Researcher: The binder covers a mostly hydrophobic patch of beta strands on VirB7, a putative type IV secretion system lipoprotein from an unclassified Sphingopyxis.

The target sequence is MRKILIGLTAAVALAGCQPKPEATTPERDAKAVMEAFWKNTDANRFGANGALLADDIVFIDPIWGRYEGKEAATRFLAQFEGAGDGCCTLDRLVTDGNVGWAFWTLHAPNDEQPWVGVYQVKDGKIVFYQDIHQRVYSAEEQAAHKAAFKQAQDAKKSAKTRG

The starting binder, 92 residues long, is DDDDEEEVKELFAKADELLAKRDYDKIKKVIKELEKIVENNPNALSPSRAADFFFKLNERAEKTDDEDEKEELEELMRMIGDIMYLVVKLSQ

Backbone model:
């Protein structure tokens, strides 16, 4: 407890001599927001990405569907905490002004799938996000993907209960 | 270079006109021309310009009740994504 308070005191002392954290995170451009998004994702804090979403976001996933609004999109993201750990490796970000492209790999059981996410950012928040496959998935493949994810969720819950 | 960037700009202006006419076959040809330019000069395609066209395709794909039209639009969206992935690979 005292170490935390000392840390807070040091943070306050640094505020007058350092860049303004609120002005840099979240920043008003796509790069800063996307980097924060993937930092949370890498830390398996998918639900923390909710803070980066605009209230009226449109979030589209070709497997799971369309989510309108910050609350719905945040709940969707949060469901991957635990079972989605390590699912998703960011390969490259490219940005231009208020838009960005993330190229990433979904680690499926026998398939390293290339994916792309397209972002639109306004006032430091994600107003639109869409994943797209770089290949077409059949309804059977989509169902298999959902089933595998559910199995991983159930396995994580069972292990946590026994541990 | 500057000439390639201007050609890309003109190709997207043409793609916009073709989208208004719903001429998806010709849009595919425009995208293939874009790919050739990117293969030789990946910096000619700005991520913002590619995203703007992607968003236009998606807006129509979500509104249409025509299954064939939706499939055409989604194919074009994947083709734009493939070109942007090529930009990333060639810029590494």
């Amino acid at each position: 407890m005292r170490k935390i308070l000392i840390g807070l005191t040091a943070a306050v002392a640094l505020a007058g001599c350092q860049p303004k954290p609120e002005a840099t995170t979240p920043e008003r451009d796509a790069k800063a927001v996307m980097e924060a998004f993937w930092k949370n994702t890498d830390a398996n804090r998918f639900g923390a990405n909710g803070a980066l979403l605009a209230d009226d976001i449109v979030f589209i996933d070709p497997i799971w569907g369309r989510y309108e609004g910050k609350e719905a999109a945040t709940r969707f993201l949060a469901q991957f905490e635990g079972a989605g750990d390590g699912c998703c490796t960011l390969d490259r970000l490219v940005t231009d002004g208020n838009v960005g492209w993330a190229f990433w790999t979904l680690h499926a059981p026998n398939d390293e799938q290339p994916w792309v996410g397209v972002y639109q950012v306004k006032d430091g928040k994600i107003v639109f996000y869409q994943d797209i496959h770089q290949r077409v998935y059949s309804a059977e493949e989509q169902a298999a993907h959902k089933a595998a994810f559910k199995q991983a969720q159930d396995a994580k819950k069972s292990a946590k209960t026994r541990g | 270079d500057d000439d390639d960037e201007e050609e890309v700009k003109e190709l997207f202006a043409k793609a916009d006109e073709l989208l208004a006419k719903r001429d998806y076959d010709k849009i595919k040809k425009v995208i293939k021309e874009l790919e050739k330019i990117v293969e030789n000069n990946p910096n000619a395609l700005s991520p913002s310009r590619a995203a703007d066209f992607f968003f236009k395709l998606n807006e129509r794909a979500e509104k249409t009740d025509d299954e064939d039209e939706k499939e055409e639009l989604e194919e074009l969206m994947r083709m734009i994504g493939d070109i942007m992935y090529l930009v990333v690979k060639l810029s590494q």

Modeller: It meets that patch with its third and fourth helices. All structures and outcomes here are computed by structure prediction, not measured in an assay.

Researcher: Binder Asp25, in helix 2, has no steady contact with the target. Is the Asp25Lys variant predicted to outperform the starting design?

Modeller: No, they perform alike. The lysine makes no lasting contact either, so the charge reversal probably goes unfelt. The starting design remains the current lead.

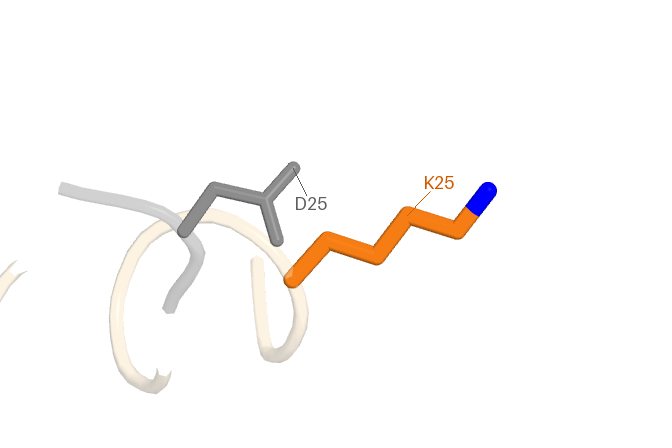
Asp25Lys, with no target residue near enough to draw; close-ups show the old side chain gray, the new one orange and target residues blue. In every panel, a dashed line is a polar contact in that particular model; only those that persist from model to model count as bonds in the text.

Researcher: Phe55, in binder helix 3, rests against the target's Val99, Val118, Gln120 and Phe128. Is Phe55His likely to reinforce the interaction?

Modeller: No, it is likely to undermine it badly. The variant has no reliable placement on the target. Histidine keeps a ring but is smaller and more polar, probably a poor match for these greasy neighbours.

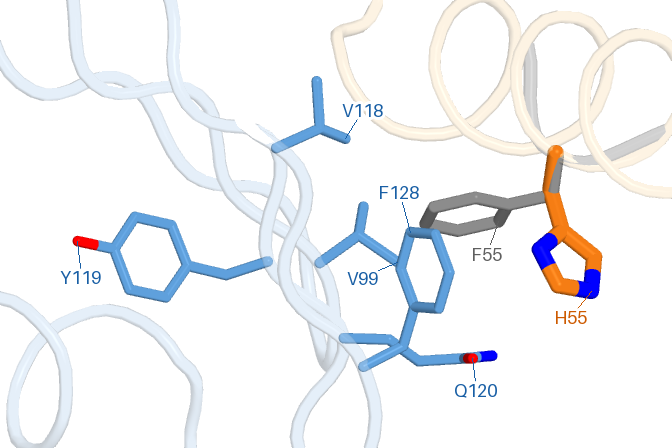
Phe55His laid onto the earlier pose, with target Val99, Val118, Gln120 and Phe128.

Researcher: Next door, Phe54 touches the target's Trp101, Val118, Gln130 and Ile132. Is predicted binding impaired by Phe54Lys?

Modeller: Yes, severely, and no dependable complex emerges. Burying a charge against mostly nonpolar residues is the likely cost.

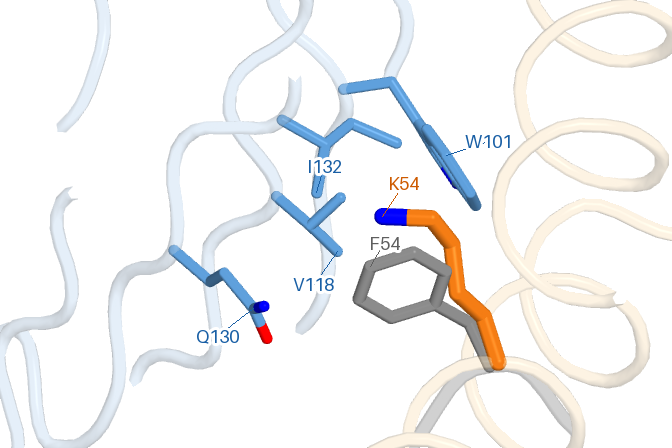
Phe54Lys laid onto the earlier pose, with target Trp101, Val118, Gln130 and Ile132.

Researcher: Ala51, on the same helix, sits against the target's Val99 and Trp101. Does Ala51Gln improve predicted binding, or is it a liability?

Modeller: It's a major liability, leaving the binder's position uncertain. Alanine's methyl lets the helix lie close to the strands, and glutamine probably needs more room than there is.

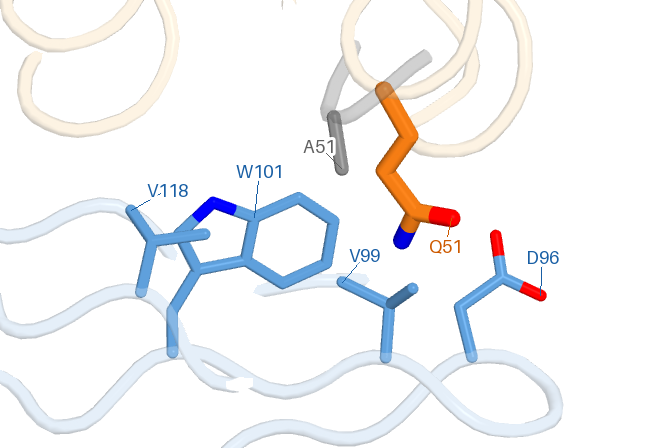
Ala51Gln, with target Asp96, Val99, Trp101 and Val118.

Researcher: Pro47, early in helix 3, touches the target's Asp96 and makes a backbone hydrogen bond to Trp101. What is the predicted net effect of Pro47Gly?

Modeller: A net loss in binding. Glycine makes backbone hydrogen bonds to both residues, and binder Asn58 and Arg78 gain contacts, but Phe55 loses the target's Val99 and Ile80 loses Trp101. Proline's rigid ring may help seat the helix.

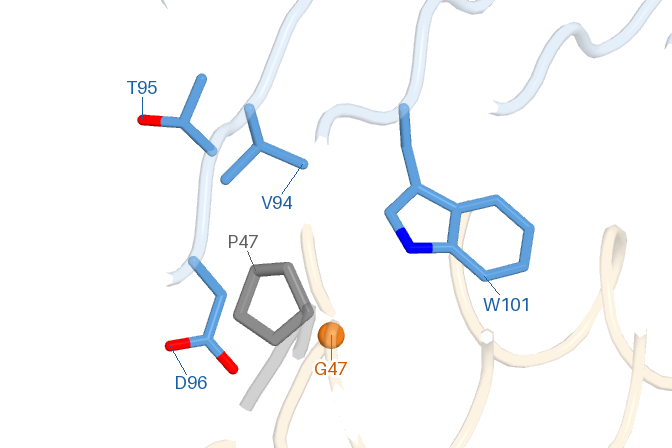
Pro47Gly, with target Val94, Thr95, Asp96 and Trp101.

Researcher: Ser48 lies against the target's Asp96 and hydrogen-bonds to it through the backbone. Is the predicted effect of Ser48Lys on affinity positive, negative, or null?

Modeller: Positive, so this becomes the current lead. Lysine keeps those contacts and also reaches the target's Val99. Its long chain probably covers more surface, and its charge may suit the acidic Asp96, though no salt bridge appears.

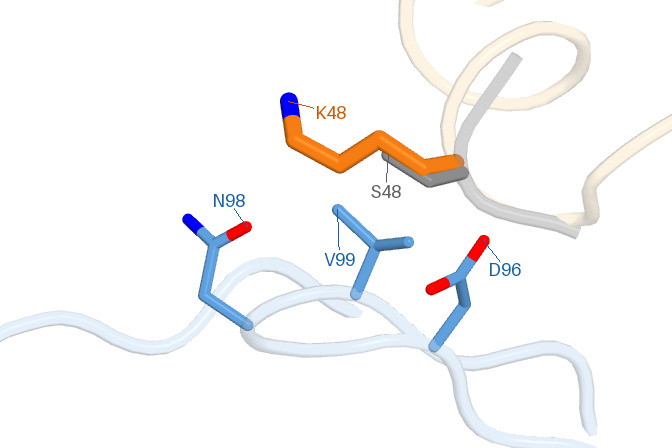
Ser48Lys, with target Asp96, Asn98 and Val99.

Researcher: In the starting design, Glu62 of helix 3 forms a salt bridge with the target's Arg66, and Met84 of helix 4 contacts Trp101 and Phe103. Is Glu62Arg/Met84Arg expected to outperform the current lead?

Modeller: No, it falls far short, with no trustworthy binding mode. Arg84 would push a charge onto an aromatic patch, and Arg62 would face another arginine. This variant can't separate the two effects.

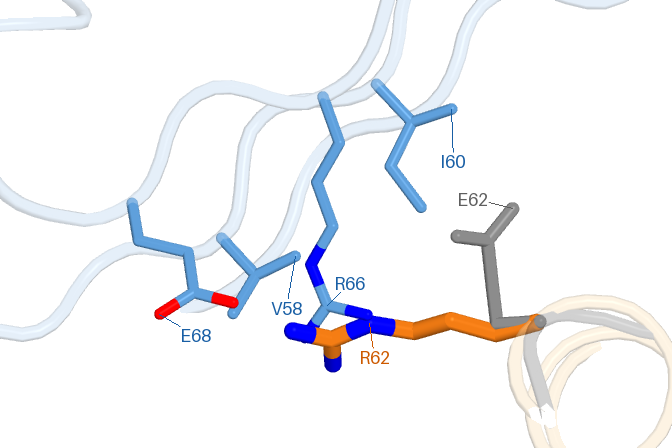
Glu62Arg laid onto the earlier pose, with target Val58, Ile60, Arg66 and Glu68.

Researcher: Asn58, in helix 3, touches the target's Phe128. Is Asn58Ala likely to reinforce the interaction?

Modeller: Yes, likely reinforced, and the swap joins the current lead. Alanine meets the target's Gln130 instead. Binder Glu74 gains Ile132 and Met77 gains both Gln130 and Ile132, while Pro47 loses Val94. A smaller, helix-friendly side chain may let the neighbouring helix settle closer.

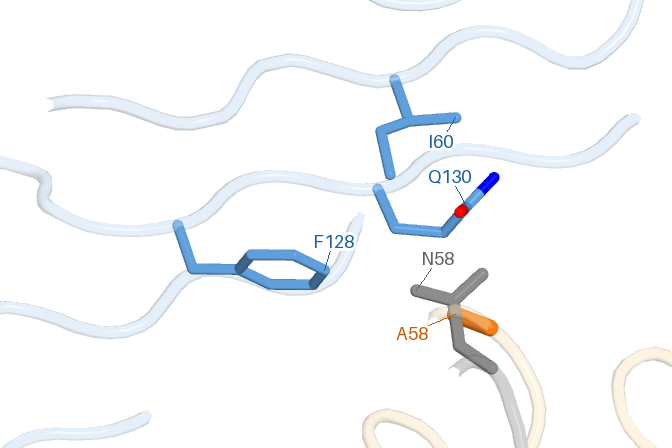
Asn58Ala, with target Ile60, Phe128 and Gln130.

Researcher: Asp2, in helix 1, has no stable target contact, while Phe54 still spans the target's Trp101, Val118, Gln130 and Ile132. Is predicted binding impaired by Asp2Ala/Phe54Val?

Modeller: Not at all; it's enhanced, and both swaps are carried forward. Ala2 stays off the interface, and Val54 touches only Trp101. Binder Lys48 gains a hydrogen bond to the target's Asn98, Pro47 regains Val94 and Ala58 reaches Phe128, though Glu74 and Val88 lose contacts. Given the lysine result, position 54 seems to need nonpolar character more than bulk, but neither swap is isolated here.

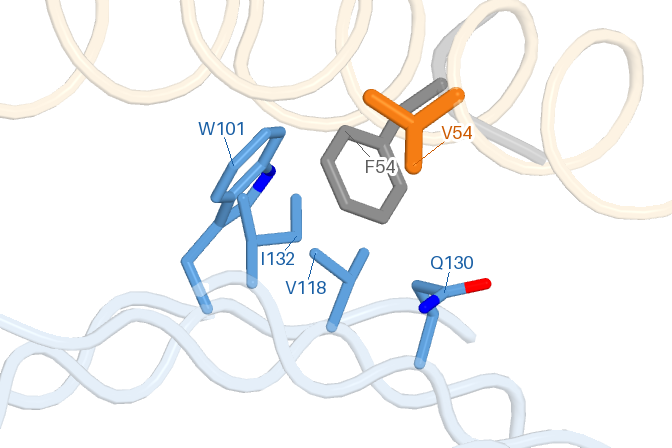
Phe54Val, with target Trp101, Val118, Gln130 and Ile132.

Researcher: Glu62 now lies against the target's Ile60 and Arg66, and Met84 against Trp101 and Phe103. Does Glu62Tyr/Met84His improve predicted binding, or is it a liability?

Modeller: It's a liability. Tyr62 keeps Arg66 and hydrogen-bonds to the target's Glu68, and His84 still meets both aromatics. However, binder Ile80 loses Trp101, and Tyr85 trades its contacts with Trp115 for a hydrogen bond to Asp91. A stiff, polar ring at 84 may shift helix 4, although either swap could be responsible.

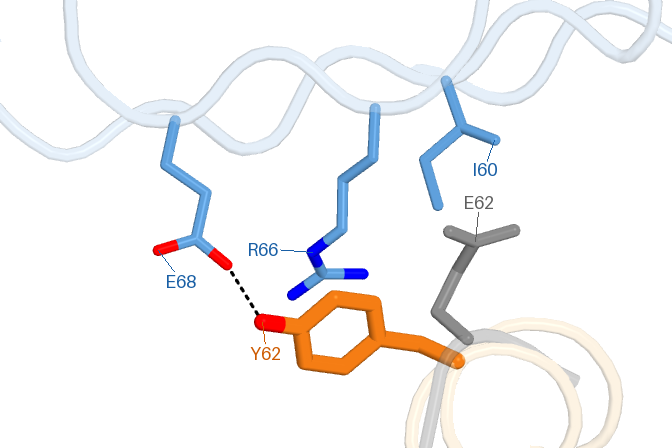
Glu62Tyr, with target Ile60, Arg66 and Glu68.

Researcher: Tyr85, in helix 4, contacts the target's Phe103, Pro114, Trp115, Val116 and Gln134, and hydrogen-bonds to the backbone of Trp104 and Trp115. With Glu62 still beside Ile60 and Arg66, what net effect is predicted for Glu62Tyr/Tyr85Phe?

Modeller: Essentially none, so the current lead stays. Tyr62 hydrogen-bonds to Arg66 and Glu68. Phe85 loses the hydrogen bonds and Trp115 but keeps its other neighbours. Unless the swaps offset each other, the hydroxyl at 85 is dispensable, and His84 becomes the likelier cause of the previous loss.

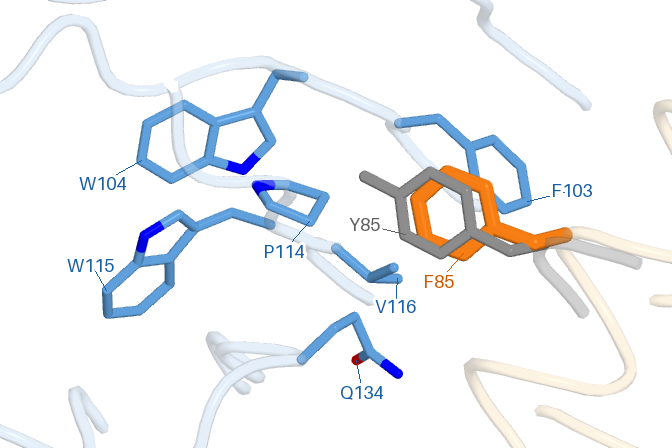
Tyr85Phe, with target Phe103, Trp104, Pro114, Trp115, Val116 and Gln134.

Researcher: Phe55 currently touches the target's Val99, Val118, Tyr119, Gln120 and Phe128. Is the expected effect of Phe55Met on affinity positive, negative, or null?

Modeller: Null, so it isn't kept. Methionine holds only Gln120 and Phe128. Binder Lys48 loses its bond to Asn98, and Glu62 leaves Ile60 and nears the like-charged Glu68. The contacts don't explain the tie, but the contrast with histidine suggests that hydrophobicity matters more here than a ring.

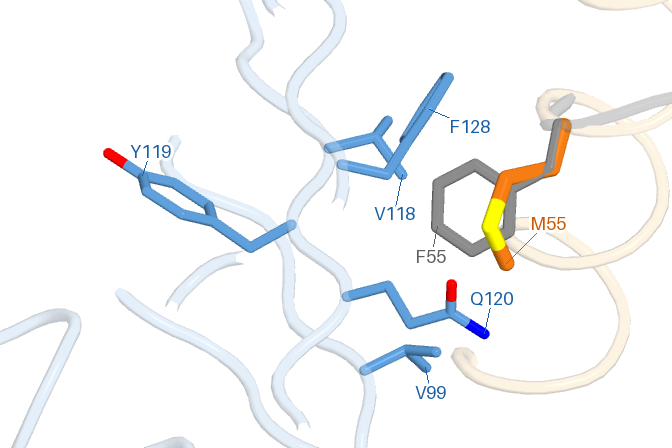
Phe55Met, with target Val99, Val118, Tyr119, Gln120 and Phe128.

Researcher: Ala51 still sits against the target's Val99 and Trp101. Is Ala51Leu predicted to outperform the current lead?

Modeller: No, it underperforms by a wide margin. Leucine additionally reaches the target's Gly100 and Val118, but binder Ala50 loses Trp101, Phe55 loses Val118 and Lys48 loses its bond to Asn98. It probably wedges the helix away. Since polar glutamine also fares badly, size looks like the constraint.

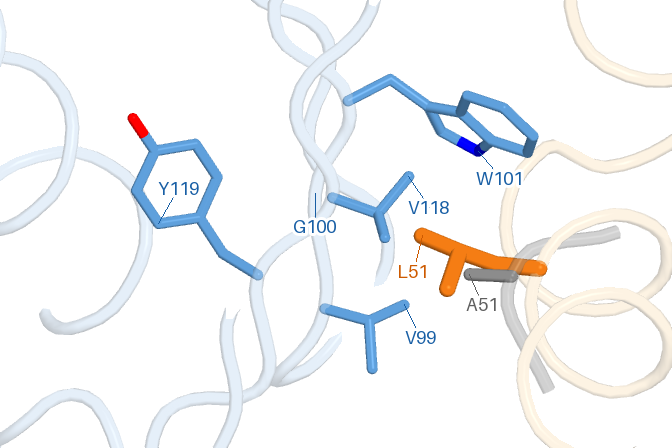
Ala51Leu, with target Val99, Gly100, Trp101, Val118 and Tyr119.

Researcher: Back to Glu62, beside the target's Ile60 and Arg66. Is Glu62Lys likely to reinforce the interaction?

Modeller: No, it is likely left as is, and glutamate stays. Lysine still touches Arg66 and makes a backbone hydrogen bond to it. Tolerance of a reversed charge suggests that the starting salt bridge matters little, and points to Met84Arg as the main problem in the double arginine variant.

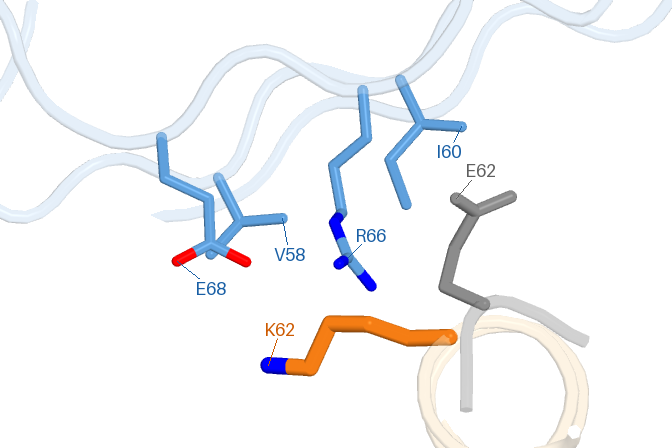
Glu62Lys, with target Val58, Ile60, Arg66 and Glu68.

Researcher: Ala51 and Met84 both touch the target's Trp101, flanked by Val99 and Phe103 respectively. Is predicted binding impaired by Ala51Pro/Met84Leu?

Modeller: Yes, heavily, and the binder finds no convincing fit. Proline lacks the backbone hydrogen that a helix needs and may distort this close contact. Branched leucine could also contribute, so its own effect remains unknown.

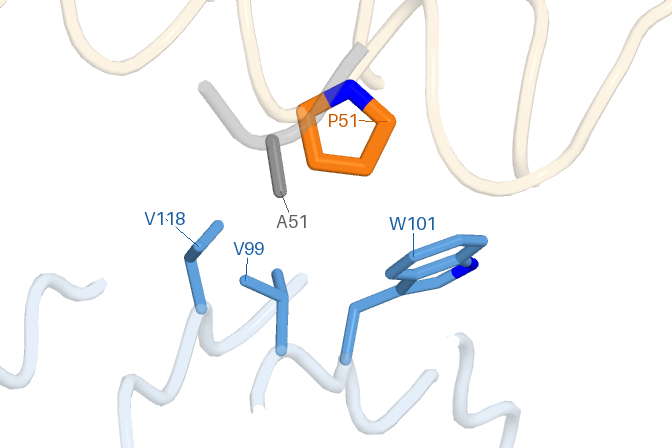
Ala51Pro, with target Val99, Trp101 and Val118.

Researcher: Gln92, the binder's last residue, only grazes the target's Arg92. Does Gln92Val improve predicted binding, or is it a liability?

Modeller: Neither; it's neutral, and isn't adopted. Valine makes no steady contact, and binder Tyr85 stops leaning on the target's Trp115. This tail probably contributes little.

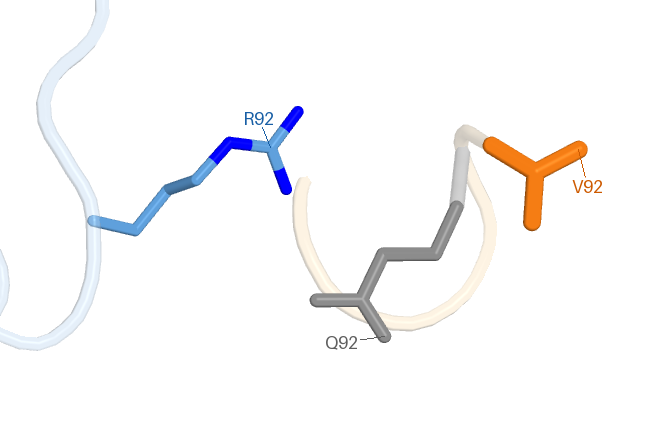
Binder Gln92Val, with target Arg92.

Researcher: Asp52, in helix 3, just brushes the target's Val99. What net effect is predicted for Asp52Glu?

Modeller: No real effect, so the current lead holds. Glutamate has no lasting contact and probably faces solvent. Binder Ser46 gains a hydrogen bond to the target's Asp96, while Lys48 loses its bond to Asn98 and Tyr85 its packing against Trp115.

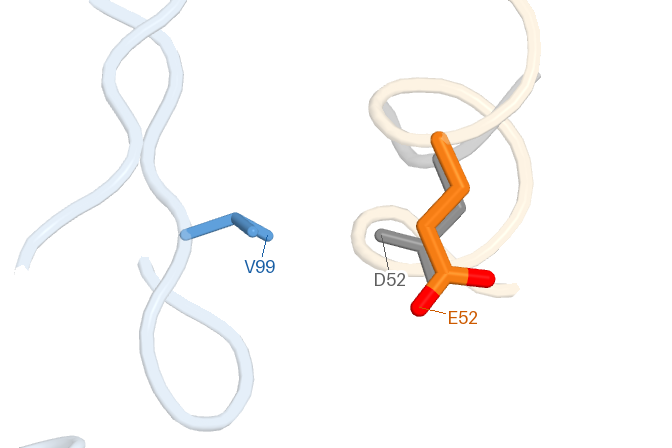
Asp52Glu, with target Val99.

Researcher: Ser46, in the loop before helix 3, makes faint contact with the target's Asp96, and Ala51 adjoins Val99 and Trp101. Is the predicted effect of Ser46Asp/Ala51Ile on affinity positive, negative, or null?

Modeller: Strongly negative, with no well-defined complex. Isoleucine probably crowds position 51 as leucine seems to, and Asp46 may repel Asp96. Their shares can't be told apart.

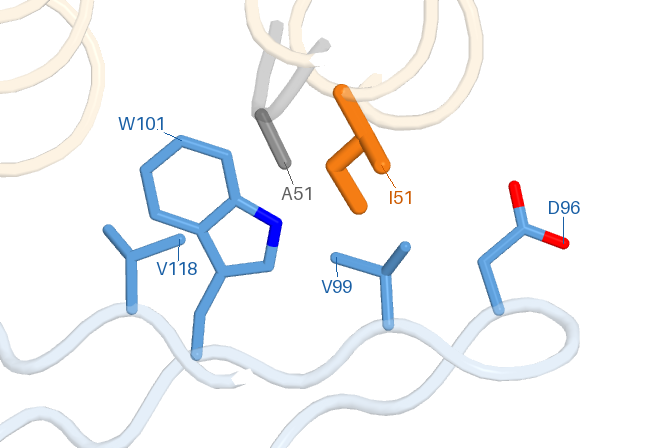
Ala51Ile, with target Asp96, Val99, Trp101 and Val118.

Researcher: Which design comes out best overall?

Modeller: Asp2Ala/Ser48Lys/Phe54Val/Asn58Ala, which is predicted to bind far better than the starting design, with a confidently modelled interface.

Its sequence is DADDEEEVKELFAKADELLAKRDYDKIKKVIKELEKIVENNPNALSPKRAADFVFKLAERAEKTDDEDEKEELEELMRMIGDIMYLVVKLSQ

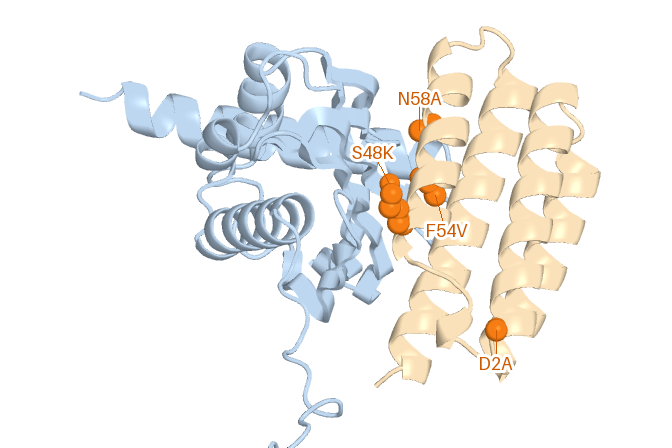
The final complex, with the target pale blue, the binder pale orange and side chains that differ from the start as orange spheres.

Researcher: What does this target want from a binder?

Modeller: The predictions favor close, nonpolar packing around the target's Trp101. On binder helix 3, that means a small alanine at 51, a hydrophobic residue at 54, where valine suffices, phenylalanine or methionine at 55, and alanine over asparagine at 58. Near the target's Asp96, they favor proline at 47 and lysine at 48.

On helix 4, they favor keeping Met84 against the target's Trp101 and Phe103, though it is never swapped alone. Position 85 appears content with tyrosine or phenylalanine. Binder Arg78, Ile80 and Val88 also line the interface but are untested, while positions 25, 52, 62 and 92 tolerate some change.

The predictions argue against extra bulk at 51, glycine at 47, and polar or charged side chains at 54, 55 and probably 84.